# Substitutions in a minibinder against a glyoxalase-related protein

The target is a glyoxalase-related protein domain-containing protein from Alphaproteobacteria.

Target sequence: MQTNSALPSVAQLKAEARLLRKHSAAKGQPIPHSTALERIAHYYGFRDWNTLHARASNAPELQVGMRVEGRYLGQPFTGYVHGLAACGSNGHRRITLQFDTPVDVVQFDSFSSWRHRVSAVINADDRSPQKTSNGLPHLTVSPQA

Starting minibinder: GSPENIARALALMRERDPLQRELQRLQRQVEEAFRAEDADPGSERIQQRVLRLQAQHHETADRINAINAELQAIAAQ

In silico complex, binder last:
């Protein structure tokens, strides 16, 4: 069973359970809502729904000093949140990250250009909306597993 | 490769040279801007300067990486 550190939201998990109920009823095998929730919990590797619900409800928000991982211009990193401040009125935040190991932004070349720290405006999904010319988000970030 | 591929590769390398120098200059400027931000936390002007310099660094790196990808494609011919 998968044990990925990134779980869907509680709302998404409940939507998956509703979809499972709809499909079971369409096959002539209706199941109670509680049974659908327990099956969703087992699919995600949890003993029961209450345990999955608690974990999904308590996923940590990014905070200054928190250990994080993600991708910068497509390159993986680990590091910590150096700064975090609200930005505008739409749930965006300005985040500053310090990398444990610098990230080289140049590909396929003997020349290198390293970044030890970056700042970005990230949306509520902890991603920058800007992308490289080949479609990679400039920054994605999540709590380190 | 063909003479056309050789000429194209030479033109790409000539375009890349000044971009590499610009990228290194921008890297230093971003590092200096972060140091200024550490000395004056909360300055929106310095924060905006960091974001602007980073955008220039990203754009320059993106062009260099596109050139490098094309040079690799020529070399595979």
């Amino acid at each position: 069973m998968q044990t990925n550190s990134a779980l869907p939201s509680v709302a998404q998990l409940k939507a998956e359970a509703r979809l499972l109920r709809k499909h079971s009823a369409a096959k002539g095998q209706p199941i109670p809502h509680s049974t659908a929730l327990e099956r969703i919990a087992h699919y995600y590797g949890f003993r029961d729904w209450n345990t999955l619900h608690a974990r999904a409800s308590n996923a940590p928000e990014l905070q200054v000093g928190m250990r994080v991982e993600g991708r910068y211009l497509g390159q993986p990193f680990t590091g910590y949140v150096h700064g975090l401040a609200a930005c505008g009125s739409n749930g965006h935040r300005r985040i500053t990250l310090q990398f444990d190991t610098p990230v080289d932004v140049v590909q396929f070349d003997s020349f290198s250009s390293w970044r030890h720290r970056v700042s970005a405006v990230i949306n509520a999904d902890d991603r920058s909306p800007q992308k490289t010319s080949n479609g990679l988000p400039h920054l994605t970030v999540s709590p380190q597993a | 490769g063909s003479p056309e591929n050789i000429a194209r590769a030479l033109a790409l390398m000539r375009e890349r040279d000044p971009l590499q120098r610009e990228l290194q200059r921008l890297q230093r400027q971003v590092e200096e801007a972060f140091r200024a931000e550490d000395a004056d936390p909360g300055s929106e002007r310095i924060q905006q300067r960091v974001l602007r310099l980073q955008a220039q660094h990203h754009e320059t790196a993106d062009r260099i990486n596109a050139i490098n990808a094309e040079l690799q494609a020529i070399a595979a011919q």

All structures are models, and each gain, loss or preservation of binding is computed rather than measured.

## 1. R16Q and D62T

Together, R16Q and D62T are predicted to be deleterious. In binder helix 1, neutral Q16 gives up the salt bridge to target D109. In helix 2, T62 loses the aspartate's hydrogen bonds and packing with target loop residue S133, and nearby binder H58 lets go of target Y72 and H138. Either substitution could be responsible, and the starting design remains the baseline.

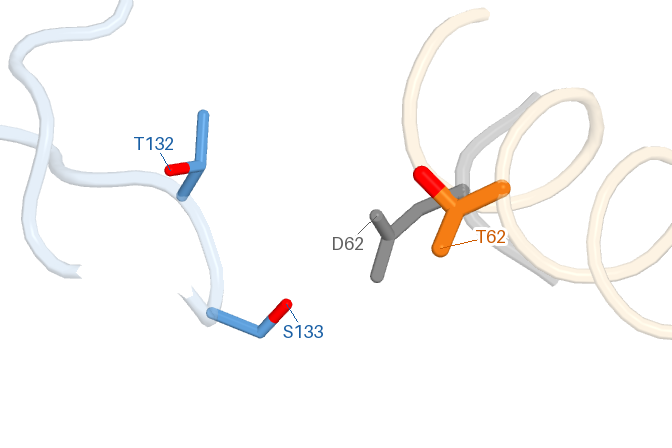
D62T beside target T132 and S133, with the old side chain in gray, the new one in orange and target residues in blue. Each close-up shows one of several predicted models, with close polar atoms joined by dashes; the text follows the consensus of the predictions, so the two can differ.

## 2. V30N and N65H

The calculation strongly disfavors V30N with N65H, and neither is kept. In the baseline, V30 in helix 1 only grazes target R115, whereas N65 in helix 2 hydrogen-bonds to the backbone of target V105 and Q107. A bulkier histidine may be unable to reproduce that geometry, but the variant has no reliable pose to examine.

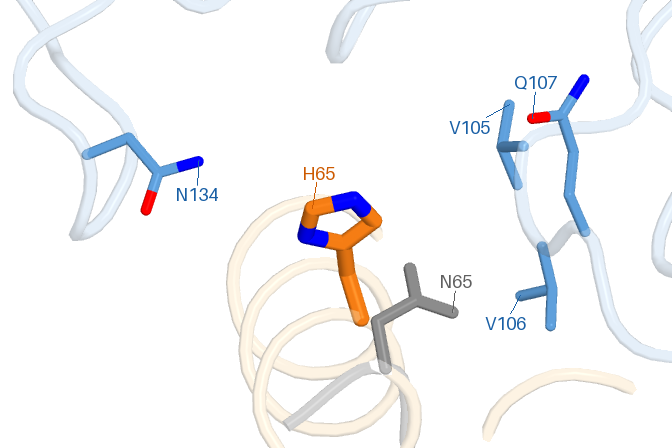
N65H with target V105, V106, Q107 and N134.

## 3. E31D and Q54M

Predicted binding is stronger with E31D and Q54M. In helix 1, E31 only brushes target W114 and H116, while the shorter D31 forms a salt bridge with target R115. In helix 2, M54 gives up the glutamine's hydrogen bonds to target R115 and S119 but still packs against strand residues V118 and S119. Binder L51 also gains packing on target R94 and A120. A charge pair and a more hydrophobic strand contact plausibly outweigh the lost hydrogen bonds. Both substitutions enter the baseline.

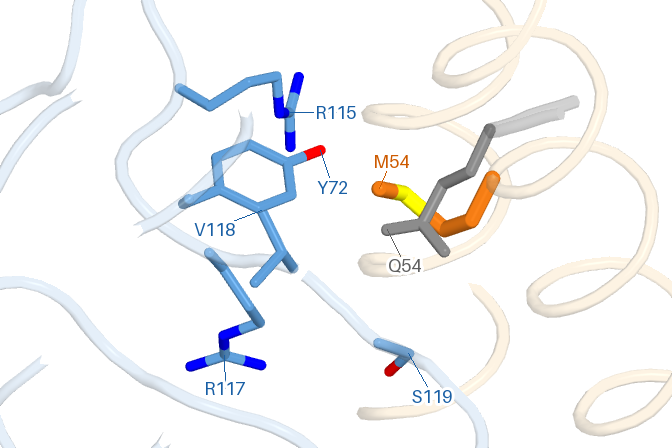
Q54M with target Y72, R115, R117, V118 and S119.

## 4. Q24R and M54Q

The variant carrying Q24R and M54Q ranks worse and is dropped. R24 in helix 1 packs against target F111, where Q24 has no persistent contact in this baseline. Q54 recovers its hydrogen bonds to target R115 and S119, but binder Q27 and D31 lose their polar links to R115. The glutamine may compete with them for that arginine.

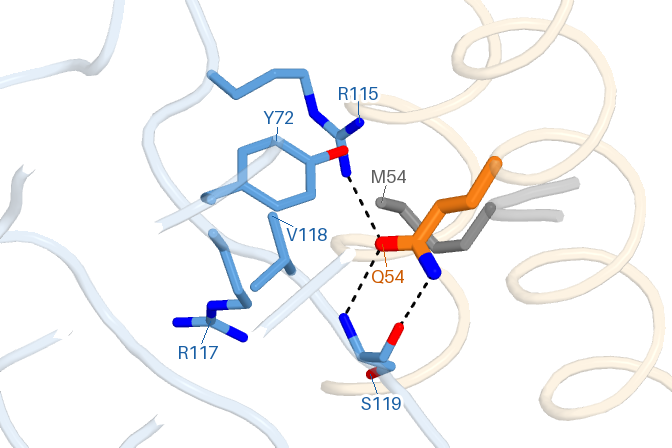
M54Q with target Y72, R115, R117, V118 and S119.

## 5. Q24R and F34N

Combining Q24R with F34N gives a poorer predicted binder, so the baseline stands. R24 again reaches target F111. In helix 1, F34 lies across target strand residues R117, V118 and S119, whereas the small, polar N34 touches only R117. Reduced coverage of the strand may contribute, though binder Q47, H57 and N68 also lose contacts.

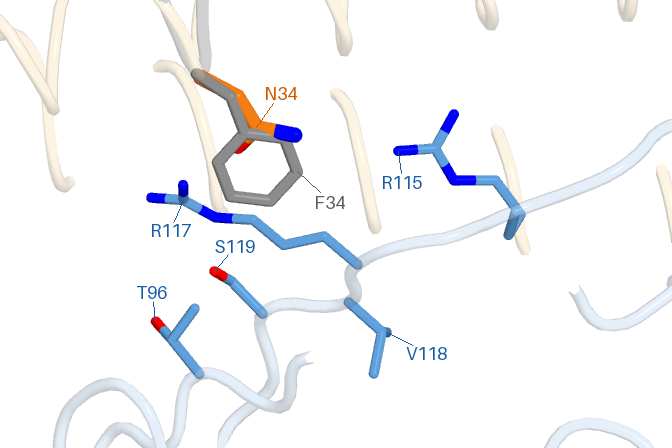
F34N with target T96, R115, R117, V118 and S119.

## 6. Q20Y and M54Q

Q20Y with M54Q is disfavored by the calculation and is not retained. Y20 in helix 1 extends the glutamine's packing on target F111 to V106 and D109, and hydrogen-bonds to D109. Q54 regains its bond to the backbone of target S119. However, binder L23 leaves target F111, and, as in step 4, binder Q27 and D31 lose their polar links to target R115, which may offset the gains.

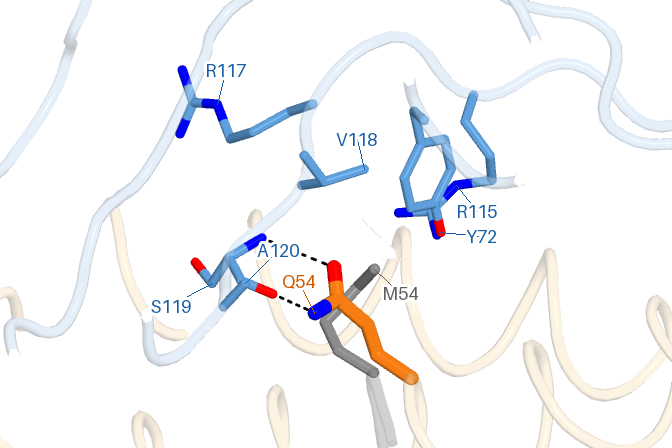
M54Q with target Y72, R115, R117, V118, S119 and A120.

## 7. Q24R and L51T

Predicted binding is much weaker with Q24R and L51T, and the pair is rejected. L51 in helix 2 rests on target strand residues R94, S119, A120 and V121. In the altered pose, neither T51 nor R24 holds a lasting contact, and binder Q47 loses target R94. Since R24 does less harm in its earlier pairings, the shorter, more polar threonine is the likelier cause.

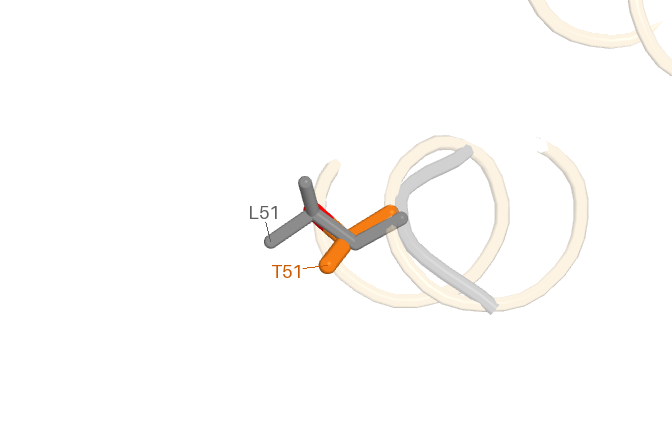
L51T, with the previous binder superposed on the new pose and no target residue near enough to draw.

## 8. L23R and Q27E

L23R and Q27E, both in helix 1, are together predicted to be strongly deleterious. In the baseline, L23 packs against target F111 and S113, while Q27 hydrogen-bonds to target S113, R115 and the W114 backbone. Arginine puts charge into a packing position, and glutamate lacks the amide's hydrogen-bond donor. Either could disrupt this loop contact, but the variant cannot be placed with confidence. The baseline is unchanged.

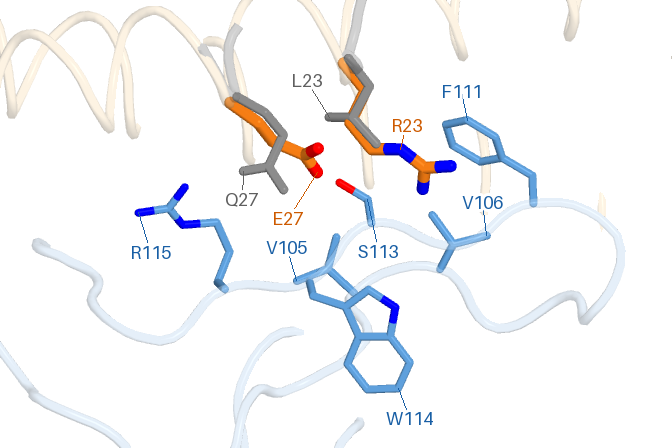
Q27E and L23R, superposed on the earlier design's pose, with target V105, V106, F111, S113, W114 and R115.

## 9. Q27E and I64L

Pairing Q27E with I64L ranks far worse, and neither is adopted. E27 abandons the target's S113–R115 segment for a salt bridge with target K22, outside the original site. In helix 2, I64 has only a marginal contact with target V106, and L64 has no steady one. The large loss in both Q27E variants casts suspicion on the glutamate, although it is never tested alone.

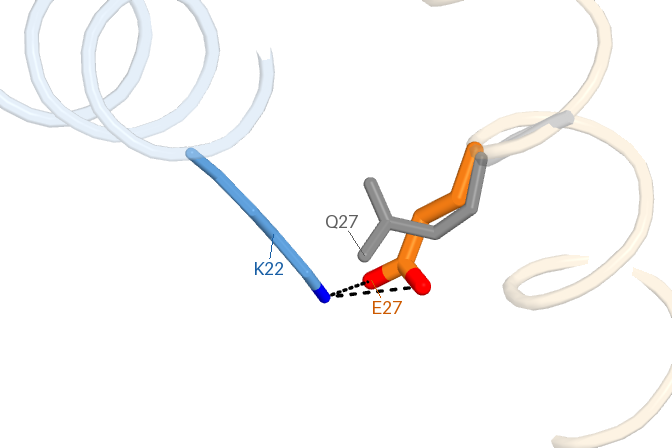
Q27E with target K22, the previous binder superposed on the new pose.

## 10. Q24R and H58A

Q24R with H58A yields a better predicted binder. R24 packs against target F111, and nearby binder R16 and Q20 regain their salt bridge and hydrogen bond to target D109. In helix 2, H58 packs on and hydrogen-bonds to target Y72, whereas A58 rests against target L73. The same helix 1 gains appear in steps 4 and 5 without a net benefit, so the partner substitution seems to matter. A small residue at 58 may let the helix seat more easily. Both substitutions join the baseline.

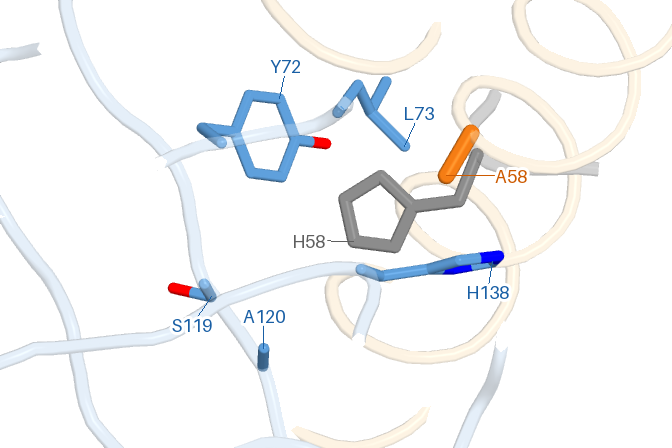
H58A with target Y72, L73, S119, A120 and H138.

## 11. Q27G and F34N

Q27G with F34N is predicted to be roughly neutral and is not carried forward. G27 loses the hydrogen bonds to target S113 and W114 and scarcely reaches R115. N34 again keeps only target R117 of the phenylalanine's partners. The contacts do not explain why these losses are tolerated, but neither original side chain appears indispensable in this baseline.

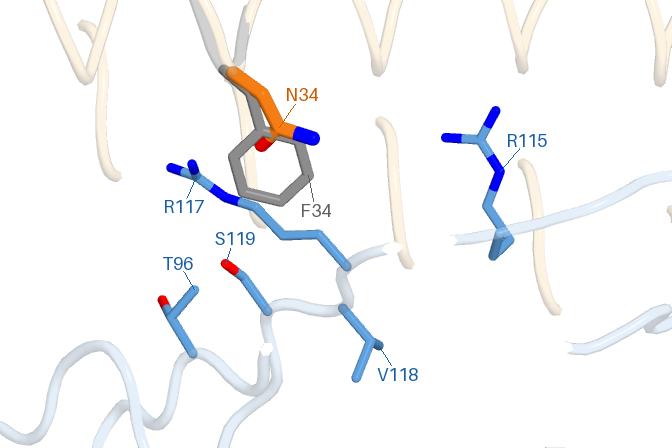
F34N with target T96, R115, R117, V118 and S119.

## 12. Q20Y and M54Q

On the current baseline, Q20Y with M54Q ranks about the same and is not adopted. Y20 matches the glutamine's contacts with target D109 and F111, and Q54 adds a hydrogen bond to the target S119 backbone. Binder E37 gains a salt bridge to target R117, while binder L23 leaves target F111. Unlike in step 6, the salt bridge from binder D31 to target R115 survives, which may explain the different result.

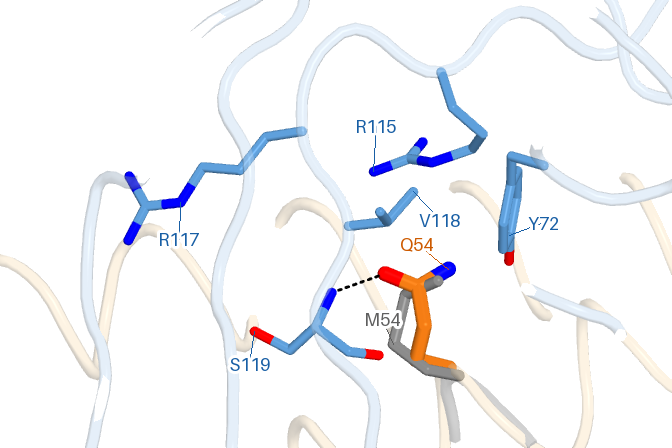
M54Q with target Y72, R115, R117, V118 and S119.

## 13. V30D and M54Y

V30D with M54Y is strongly disfavored by the calculation, leaving the baseline in place. D30 forms a salt bridge with target R115, but binder D31 loses its own. Y54 extends the methionine's packing to target Y72 and A120. The contacts alone do not account for so large a loss; adjacent carboxylates or a crowded aromatic ring could contribute.

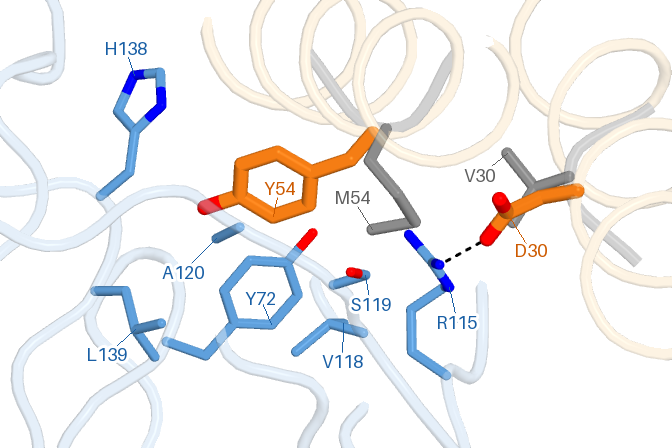
M54Y and V30D with target Y72, R115, V118, S119, A120, H138 and L139.

## 14. F34W and D62Q

With F34W and D62Q, predicted binding is weaker, and both are discarded. W34 keeps the phenylalanine's strand contacts and adds target T96. Q62 packs against target L73, T132 and H138 but loses the aspartate's hydrogen bond to the S133 backbone. That bond is also lost in step 1, suggesting that it matters, though the tryptophan's bulk may share responsibility.

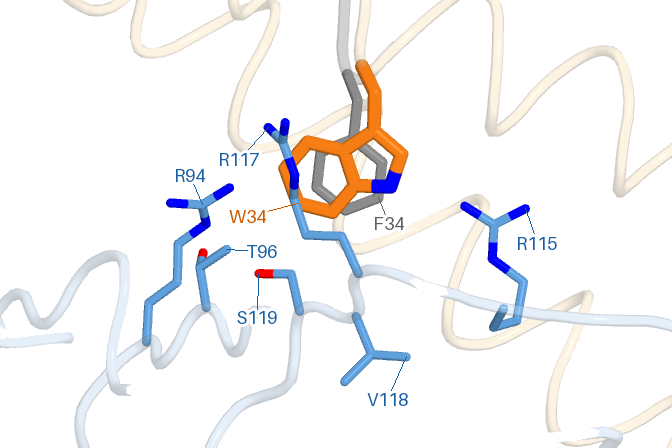
F34W with target R94, T96, R115, R117, V118 and S119.

## 15. R16E and Q27H

The combination of R16E and Q27H is a far poorer predicted binder and is set aside. No dependable pose emerges. E16 would place a negative charge near target D109, the salt-bridge partner of R16, while H27 would put a rigid ring where glutamine bonds to target S113 and W114. Because glycine is tolerated at 27, repulsion or poor fit seems likelier than the simple loss of those hydrogen bonds.

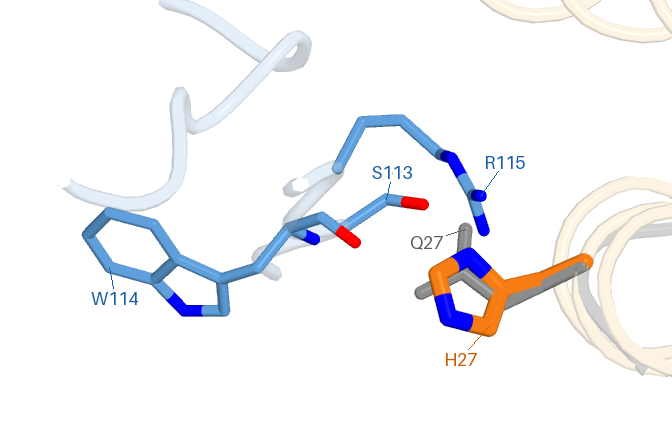
Q27H, superposed on the earlier design's pose, with target S113, W114 and R115.

## 16. V30A and D38I

V30A with D38I ranks much worse and is not kept. Isoleucine cannot replace the salt bridge from D38, in helix 1, to target R117, although the modelled complex is too uncertain to confirm this as the cause. V30 makes little contact with the target, yet every variant that changes it fares far worse. It may support the binder's own fold, but it is never changed alone.

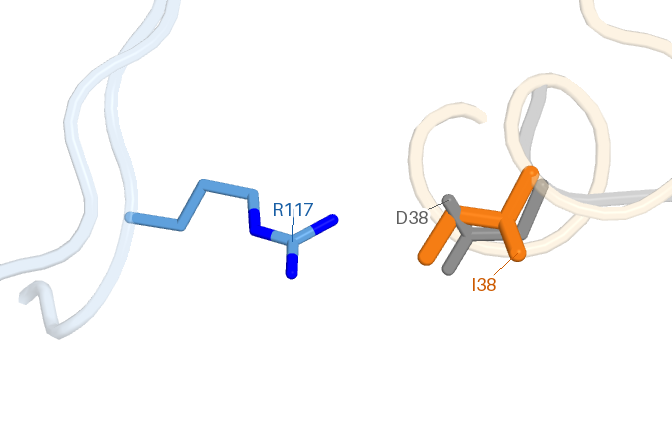
D38I, superposed on the earlier design's pose, with target R117.

## Final design and target preferences

The best design is the baseline from step 10, carrying Q24R, E31D, Q54M and H58A. It ranks far better than the starting design, and its interface is predicted with confidence.

Final minibinder: GSPENIARALALMRERDPLQRELRRLQRQVDEAFRAEDADPGSERIQQRVLRLMAQHAETADRINAINAELQAIAAQ

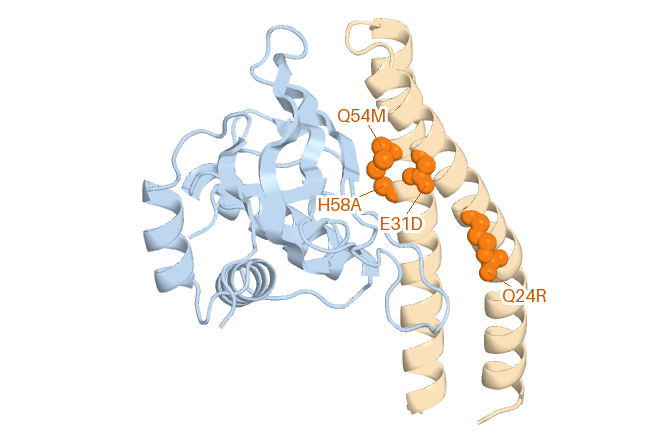
The final complex, with the target in pale blue, the binder in pale orange and side chains that differ from the start as orange spheres.

Because substitutions come in pairs, preferences at single positions are inferences. Along helix 1, the predictions favor complementary charges: binder R16 opposite target D109, and binder D31 and D38 opposite target R115 and R117. Binder Q20, L23 and R24 pack around target F111. Against the target's strands, the favored binder residues are hydrophobic L51 and M54, with F34 helpful in some contexts and a small alanine at 58 beside target L73. Further along helix 2, the predictions favor short polar side chains that bond to loop backbone: binder D62 with target S133, and binder N65 and N68 with the target's V105–Q107 segment.

The calculations argue against removing or reversing the helix 1 charges, replacing V30, or introducing arginine at 23, glutamate or histidine at 27, threonine at 51, tyrosine at 54, threonine or glutamine at 62, or histidine at 65. Extra contact area or an added salt bridge does not by itself improve predicted binding, particularly when it displaces an existing interaction.